A short helix that mixes methionine, leucine and valine with arginine, glutamate and asparagine poses a problem of fit: a binder has to cover the greasy side chains without stranding their polar neighbors. Here that helix belongs to a DUF3990 domain-containing protein from Bacillus, and the binder is a 69-residue miniprotein. Every structure and every judgment of binding comes from prediction, with nothing measured.

Target sequence, possibly a single domain: MNIKFNSQHYLYHGTIDLYGDLIEQNGIRIIQRTDNGVDFGAGFYLSSHDTELAVRTAIRRTEKTPPPSDEMLKLLGMSRMEFLVKRNNEGFKPVVLKFQINDYEAWNVKKHLQFCIDDEEWQKHVWKWRRRNGAPQIDTTFGPVADNGLRGASHVDILAIQNANQIAIHNQETADLLNLLEVKPC

Starting binder: DDRMTRKERRLFDVVLDHLLDKYGDIPRDPRRREAFIRYLYDAFLRLKDSPRFARLFDREAERFYRRHR

Backbone model:
Amino acid sequence: MNIKFNSQHYLYHGTIDLYGDLIEQNGIRIIQRTDNGVDFGAGFYLSSHDTELAVRTAIRRTEKTPPPSDEMLKLLGMSRMEFLVKRNNEGFKPVVLKFQINDYEAWNVKKHLQFCIDDEEWQKHVWKWRRRNGAPQIDTTFGPVADNGLRGASHVDILAIQNANQIAIHNQETADLLNLLEVKPC
Amino acid sequence: DDRMTRKERRLFDVVLDHLLDKYGDIPRDPRRREAFIRYLYDAFLRLKDSPRFARLFDREAERFYRRHR
């Protein structure tokens, strides 16, 4: 089942202010590779309907900021040393970005993969893509957020966080359909 | 006796780990590794209050590496 959006759907992204400023200035930039295993593979991740997950993510990312990729450093115009010094000495502030899709016809014809529940198919998909650096050959993936605190030998150990859903946007053409409405400090 | 604050020690540890990874050839020789760490420690103490710390410290690490390849 494909996700269909209307004017009442907002998408939220929680991040550090450094990245929020970059997105406000340059728009979303899809990085086709990830150095860390993510639930649905490389992409830009958002939550739907409310800000609660985005706020928690923003705060967590300011408390523990993962090292940026070389591609991210290039977008920021920073050396890795400059990033490490800034993170250590100043830290970052949590922000939530609010997006809307204005061209729903263009969005709705994209290739959407949707997991409505945390079943075995979702588990296998998360297990597969957490172990890969690239993005799937689909435009978006929607589904439950997986709990990062569990370690396991197989897909059956992948568990969902209750009442938390996310959408990953895997390519630039799809990301360009999002309009940034607001950058709000937490 | 402590020549670094707790915050400065954390920074030194982070940038040292980064540089040991960046210049991976040096850590394979224990004598060169110890000399590199000592060099960086002394450079850190000289530069830690500089507004240009990141650029200057990167430069010191590169100078050591080129001299000791």
């Amino acid at each position: 089942m494909n996700i269909k959006f209307n004017s009442q759907h907002y998408l939220y992204h929680g991040t550090i202010d450094l990245y929020g400023d970059l997105i406000e200035q340059n728009g979303i930039r899809i990085i086709q590779r990830t150095d860390n295993g993510v639930d649905f593979g490389a992409g830009f991740y958002l939550s739907s309907h409310d800000t609660e997950l985005a706020v928690r993510t923003a705060i967590r990312r300011t408390e523990k900021t993962p090292p940026p990729s070389d591609e991210m450093l290039k977008l920021l115009g920073m050396s890795r040393m400059e990033f490490l010094v800034k993170r250590n000495n100043e830290g970052f502030k949590p922000v939530v970005l609010k997006f809307q899709i204005n061209d729903y016809e263009a969005w709705n014809v994209k290739k959407h993969l949707q997991f409505c529940i945390d079943d075995e198919e979702w588990q296998k998909h998360v297990w597969k893509w957490r172990r890969r650096n690239g993005a799937p050959q689909i435009d978006t993936t929607f589904g439950p957020v997986a709990d990062n605190g569990l370690r396991g030998a197989s897909h059956v150990d992948i568990l969902a966080i209750q009442n938390a859903n996310q959408i990953a946007i895997h390519n630039q053409e799809t990301a360009d359909l999002l309009n940034l409405l607001e950058v709000k400090p937490c | 006796d402590d020549r670094m604050t707790r915050k400065e020690r954390r920074l030194f540890d982070v940038v040292l780990d980064h540089l040991l990874d960046k210049y991976g050839d040096i850590p394979r020789d224990p004598r060169r590794r110890e000399a590199f760490i000592r060099y960086l420690y002394d450079a850190f103490l000289r530069l830690k209050d500089s507004p240009r710390f990141a650029r200057l410290f990167d430069r010191e690490a590169e100078r050591f590496y080129r001299r000791h390849r």

The site spans target residues 79 to 89. From binder helix 1, K7 hydrogen-bonds to the backbone of N89, L11 covers V85 and N88, V14 meets L84, H18 lies against R80 and L84, and V15 and L19 touch M81. From helix 4, F53 rests on V85, while A54, F57 and D58 gather around M81. All substitutions are in the binder, and each candidate is compared with the parent sequence, the best design up to that point.

The first candidate, E8D/V14T, is more likely to bind, by the model. Position 8 has no lasting contact with the target as either acid. T14 keeps valine's contact with target L84, having the same branched shape with a hydroxyl in place of one methyl. That may suit a partly exposed spot, but the contacts do not explain the gain. Both substitutions enter the parent sequence.

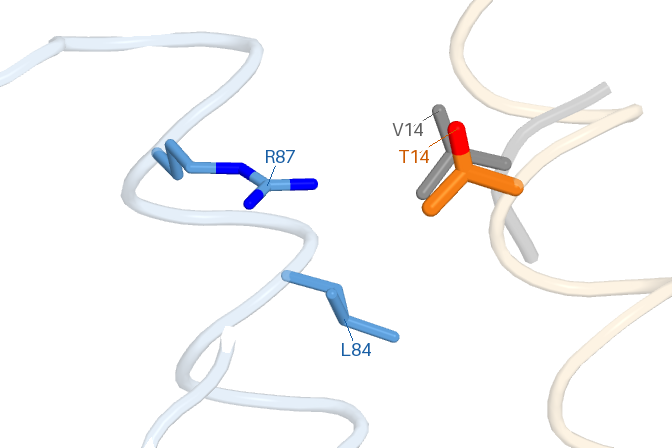
V14T beside target L84 and R87, with the old side chain gray, the new one orange and target residues blue. These views use one predicted model apiece and draw its polar contacts as dashes; the discussion ignores those that don't recur across predictions.

With K7R/R10Q/F53M, predicted binding becomes far less likely. The model cannot place this binder with confidence, so only the old contacts offer clues. K7 held the backbone of target N89, R10 only grazed N88, and F53 covered V85. Flexible methionine may be a poor replacement for a flat ring, though its effect is not isolated.

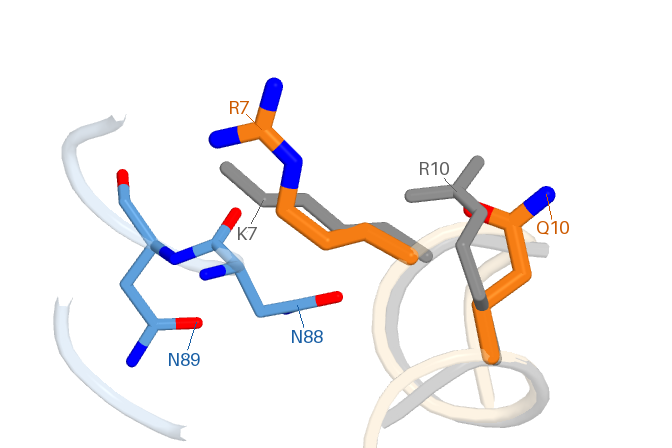
R10Q and K7R near target N88 and N89, overlaid on the parent's pose.

The model rates L11E/H18N/F53I much less likely to bind, and again finds no reliable placement. L11E puts a charge where leucine covered target V85 and N88, H18N removes the ring beside R80 and L84, and F53I shrinks the other cover for V85. Together they plausibly leave too little nonpolar surface against the helix.

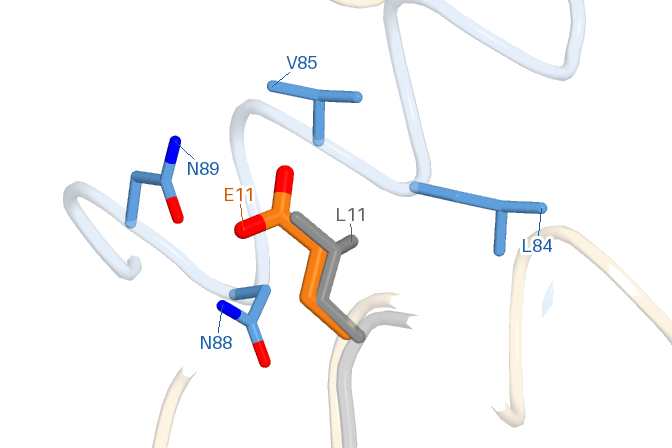
L11E overlaid on the parent's pose, with target L84, V85, N88 and N89.

For K7T/L19Y/F53L, the computed likelihood of binding falls sharply. The binder adopts another pose, in which none of the new residues holds the target as their predecessors held N89, M81 and V85. Threonine lacks lysine's reach, and tyrosine may crowd the space beside M81.

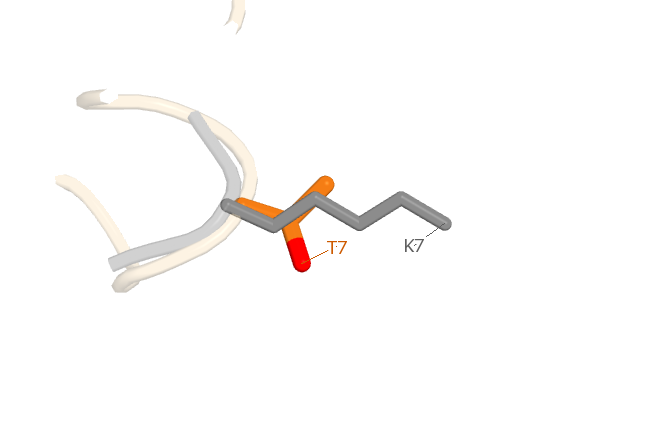
K7T, with the parent laid onto the new pose and no target residue close enough to draw.

K7N/H18L is also far less likely to bind, according to the model. The short N7 loses the hydrogen bond to target N89 and only brushes N88 and N89. L18 keeps R80 and L84 and adds M81, so wider contact there is not enough. Lost reach at 7, the missing ring at 18, or both could be responsible.

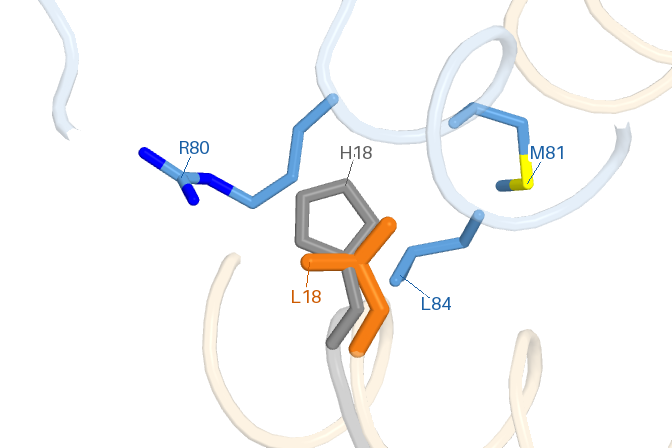
H18L with target R80, M81 and L84.

T14Y/L19W/D58N lowers the modelled chance of binding. The pose changes, and the contacts of position 14 with target L84 and of positions 19 and 58 with M81 disappear. Two large rings replace smaller side chains, which suggests that the original arrangement has no room for them.

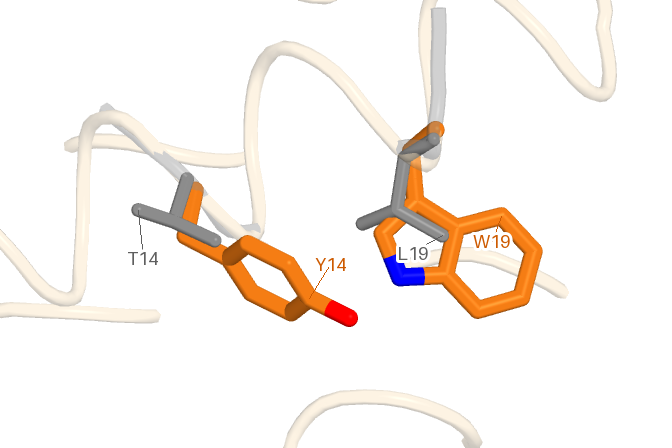
T14Y and L19W, with the parent laid onto the new pose and no target residue within drawing range.

Binding is predicted to be much less likely for K7D/T14Y/D58E. No dependable complex emerges. Aspartate reverses the charge at 7 and cannot donate lysine's hydrogen bond to target N89. Tyrosine again adds bulk by L84, and glutamate lengthens the acid next to M81.

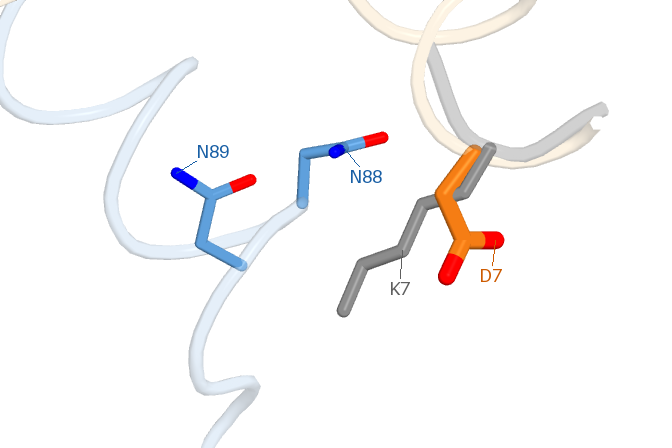
K7D overlaid on the parent's pose beside target N88 and N89.

The candidate R10T/V15T/A54H is, by the model, far less likely to bind. Its placement is uncertain. R10 had little contact to lose, but V15T brings a hydroxyl to target M81, and A54H puts a ring where a methyl sat against M81, E82 and V85. Added polarity and crowding are both reasonable suspects.

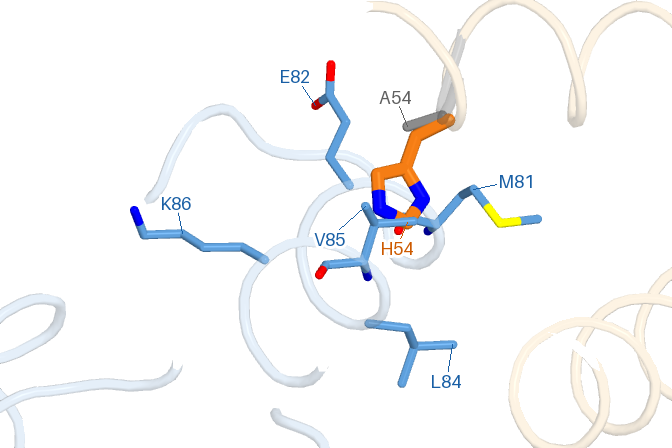
A54H overlaid on the parent's pose, among target M81, E82, L84, V85 and K86.

K7R/T14S/D58P leaves the binder much less likely to bind in the prediction, with no trustworthy pose. Arginine keeps the positive charge near target N89, but serine gives up the methyl that threonine offered L84. Proline, lacking a backbone NH, may distort helix 4 where D58 met M81.

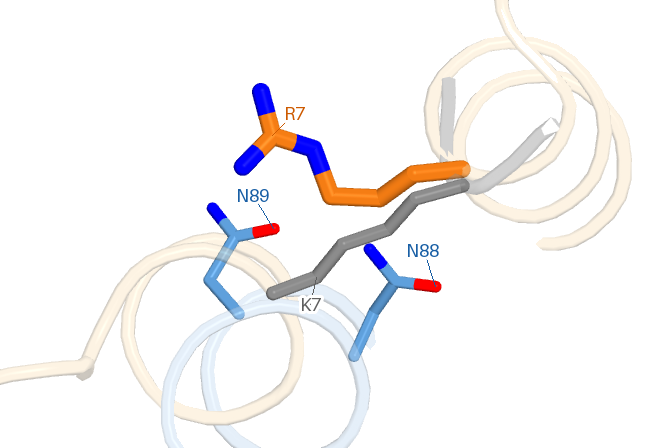
K7R near target N88 and N89, overlaid on the parent's pose.

By the model, D2P/K7R/H18Y is more likely to bind. Position 2, in a loop, stays clear of the target. R7 loses lysine's hydrogen bond and only skims N88 and N89, so that bond is dispensable here, and arginine alone is unlikely to explain the earlier losses. Y18 retains R80 and L84 and adds M81. Leucine reached the same residues, but a broad ring with a polar tip may better suit a surface shared by arginine and nonpolar side chains. Although credit cannot be divided, all three substitutions join the parent sequence.

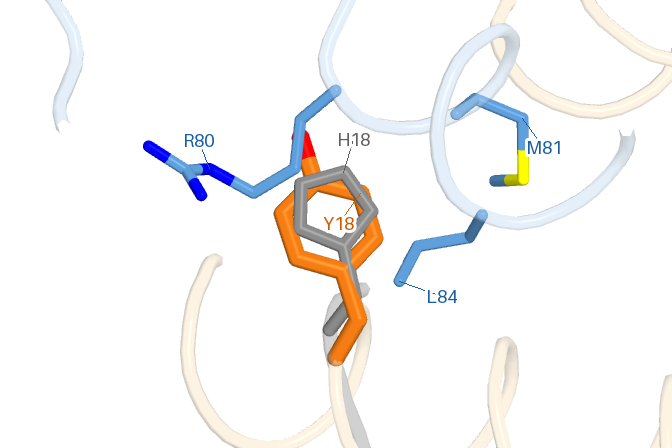
H18Y with target R80, M81 and L84.

F53P/F57Q makes binding far less likely in the model, which settles on no convincing complex. Both phenylalanines of this helix 4 patch are gone, one from target V85 and one from M81. Glutamine is a polar substitute, and proline may also disturb the helix.

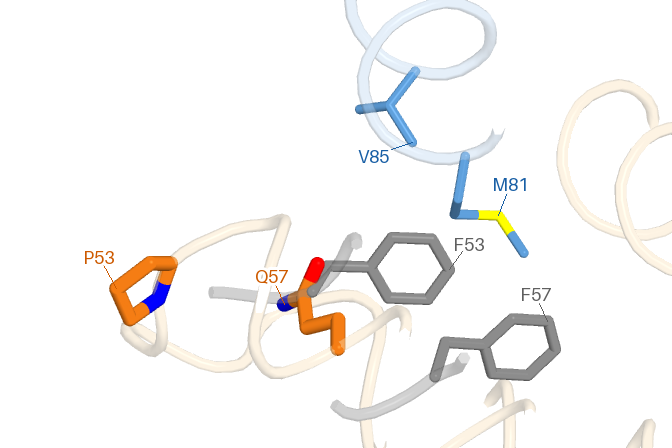
F57Q and F53P overlaid on the parent's pose, with target M81 and V85.

The predicted chance of binding drops steeply with L11N/T14I/Y18V. N11 still touches target V85 and hydrogen-bonds to N88 and N89, while I14 reaches both L84 and N88. However, V18 retains only a glancing contact with L84, F53 leaves V85, and D58 leaves M81. New hydrogen bonds at one end apparently cannot repay the coverage lost elsewhere.

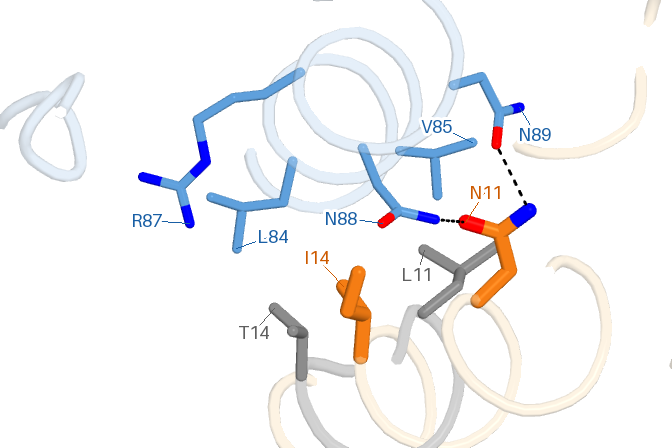
L11N and T14I with target L84, V85, R87, N88 and N89.

P27G/A35L/S50D comes out more likely to bind, by the model. These positions, in helix 2, helix 3 and a loop, have no persistent target contact before or after. An effect on the binder's own fold is possible, but the contacts leave the gain unexplained. All three are carried forward, and in this parent sequence R7 lies against target N89 and hydrogen-bonds to N88 through its own backbone.

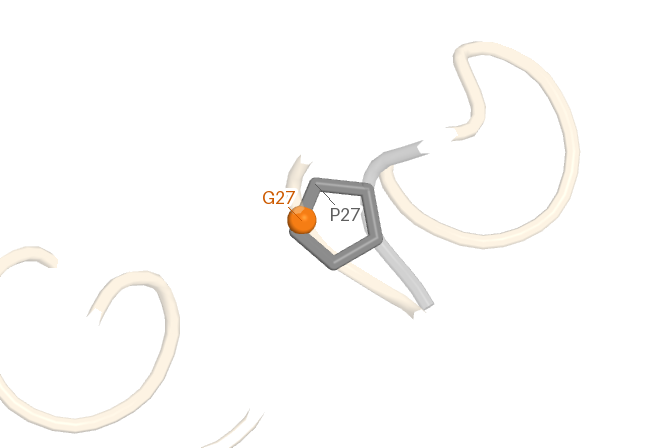
P27G, with no target residue near enough to be drawn.

The model finds L11F/A54G/D58A much less likely to bind. F11 preserves the contacts with target V85 and N88, and R7 now bonds to the backbone of N88 instead. G54 loses E82 and only grazes M81 and V85, while A58 and the unchanged F57 both let go of M81. Trimming helix 4 seems to loosen its hold, though the larger ring at 11 could contribute.

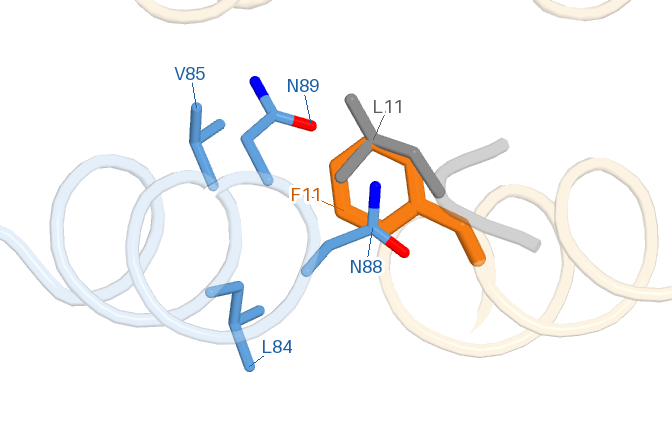
L11F with target L84, V85, N88 and N89.

With R7V/R10K/L11G, computed binding is far less likely. V7 loses target N88 and N89, and K10 loses even arginine's slight touch on N88. G11 has no side chain to cover V85, and T14 shifts from L84 to N88. Glycine probably leaves a gap and may weaken helix 1.

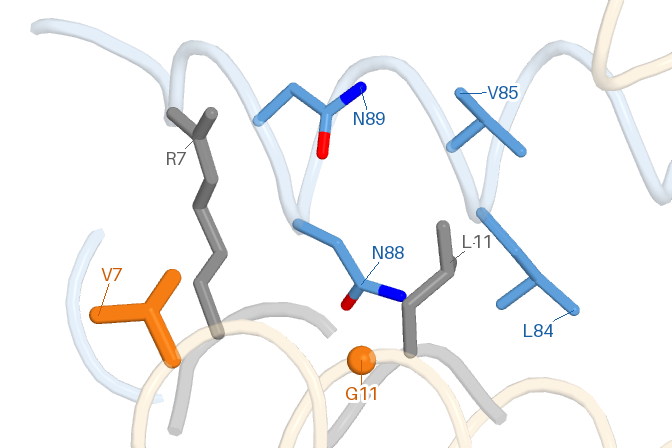
L11G and R7V with target L84, V85, N88 and N89.

The best design overall carries D2P/K7R/E8D/V14T/H18Y/P27G/A35L/S50D. The model places it confidently and rates it far more likely to bind than the starting binder.

Final binder: DPRMTRRDRRLFDTVLDYLLDKYGDIGRDPRRRELFIRYLYDAFLRLKDDPRFARLFDREAERFYRRHR

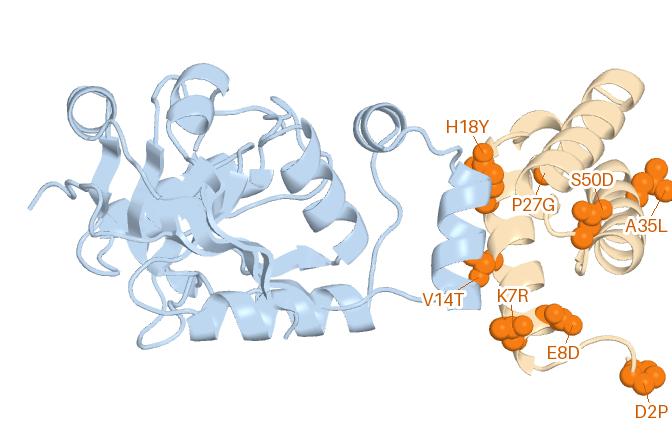
The final complex, with the target pale blue, the binder pale orange and side chains that differ from the start as orange spheres.

The predictions favor a binder that encloses target M81 and covers L84 and V85, with the caveat that every substitution was tested alongside others. Around M81, they favor aliphatic V15 and L19, small A54, aromatic F57 and the original D58. V85 is best served by L11 and F53. L84 suits a compact, branched residue such as T14, with Y18 spanning it, R80 and M81. Near N88 and N89, the preference is for a long, positive side chain at 7. The changes to avoid are large rings at 14, 19 and 54, polar or very small residues at 11, loss of the rings at 18, 53 and 57, proline in helix 4, and trading nonpolar coverage for hydrogen bonds at the edge of the site.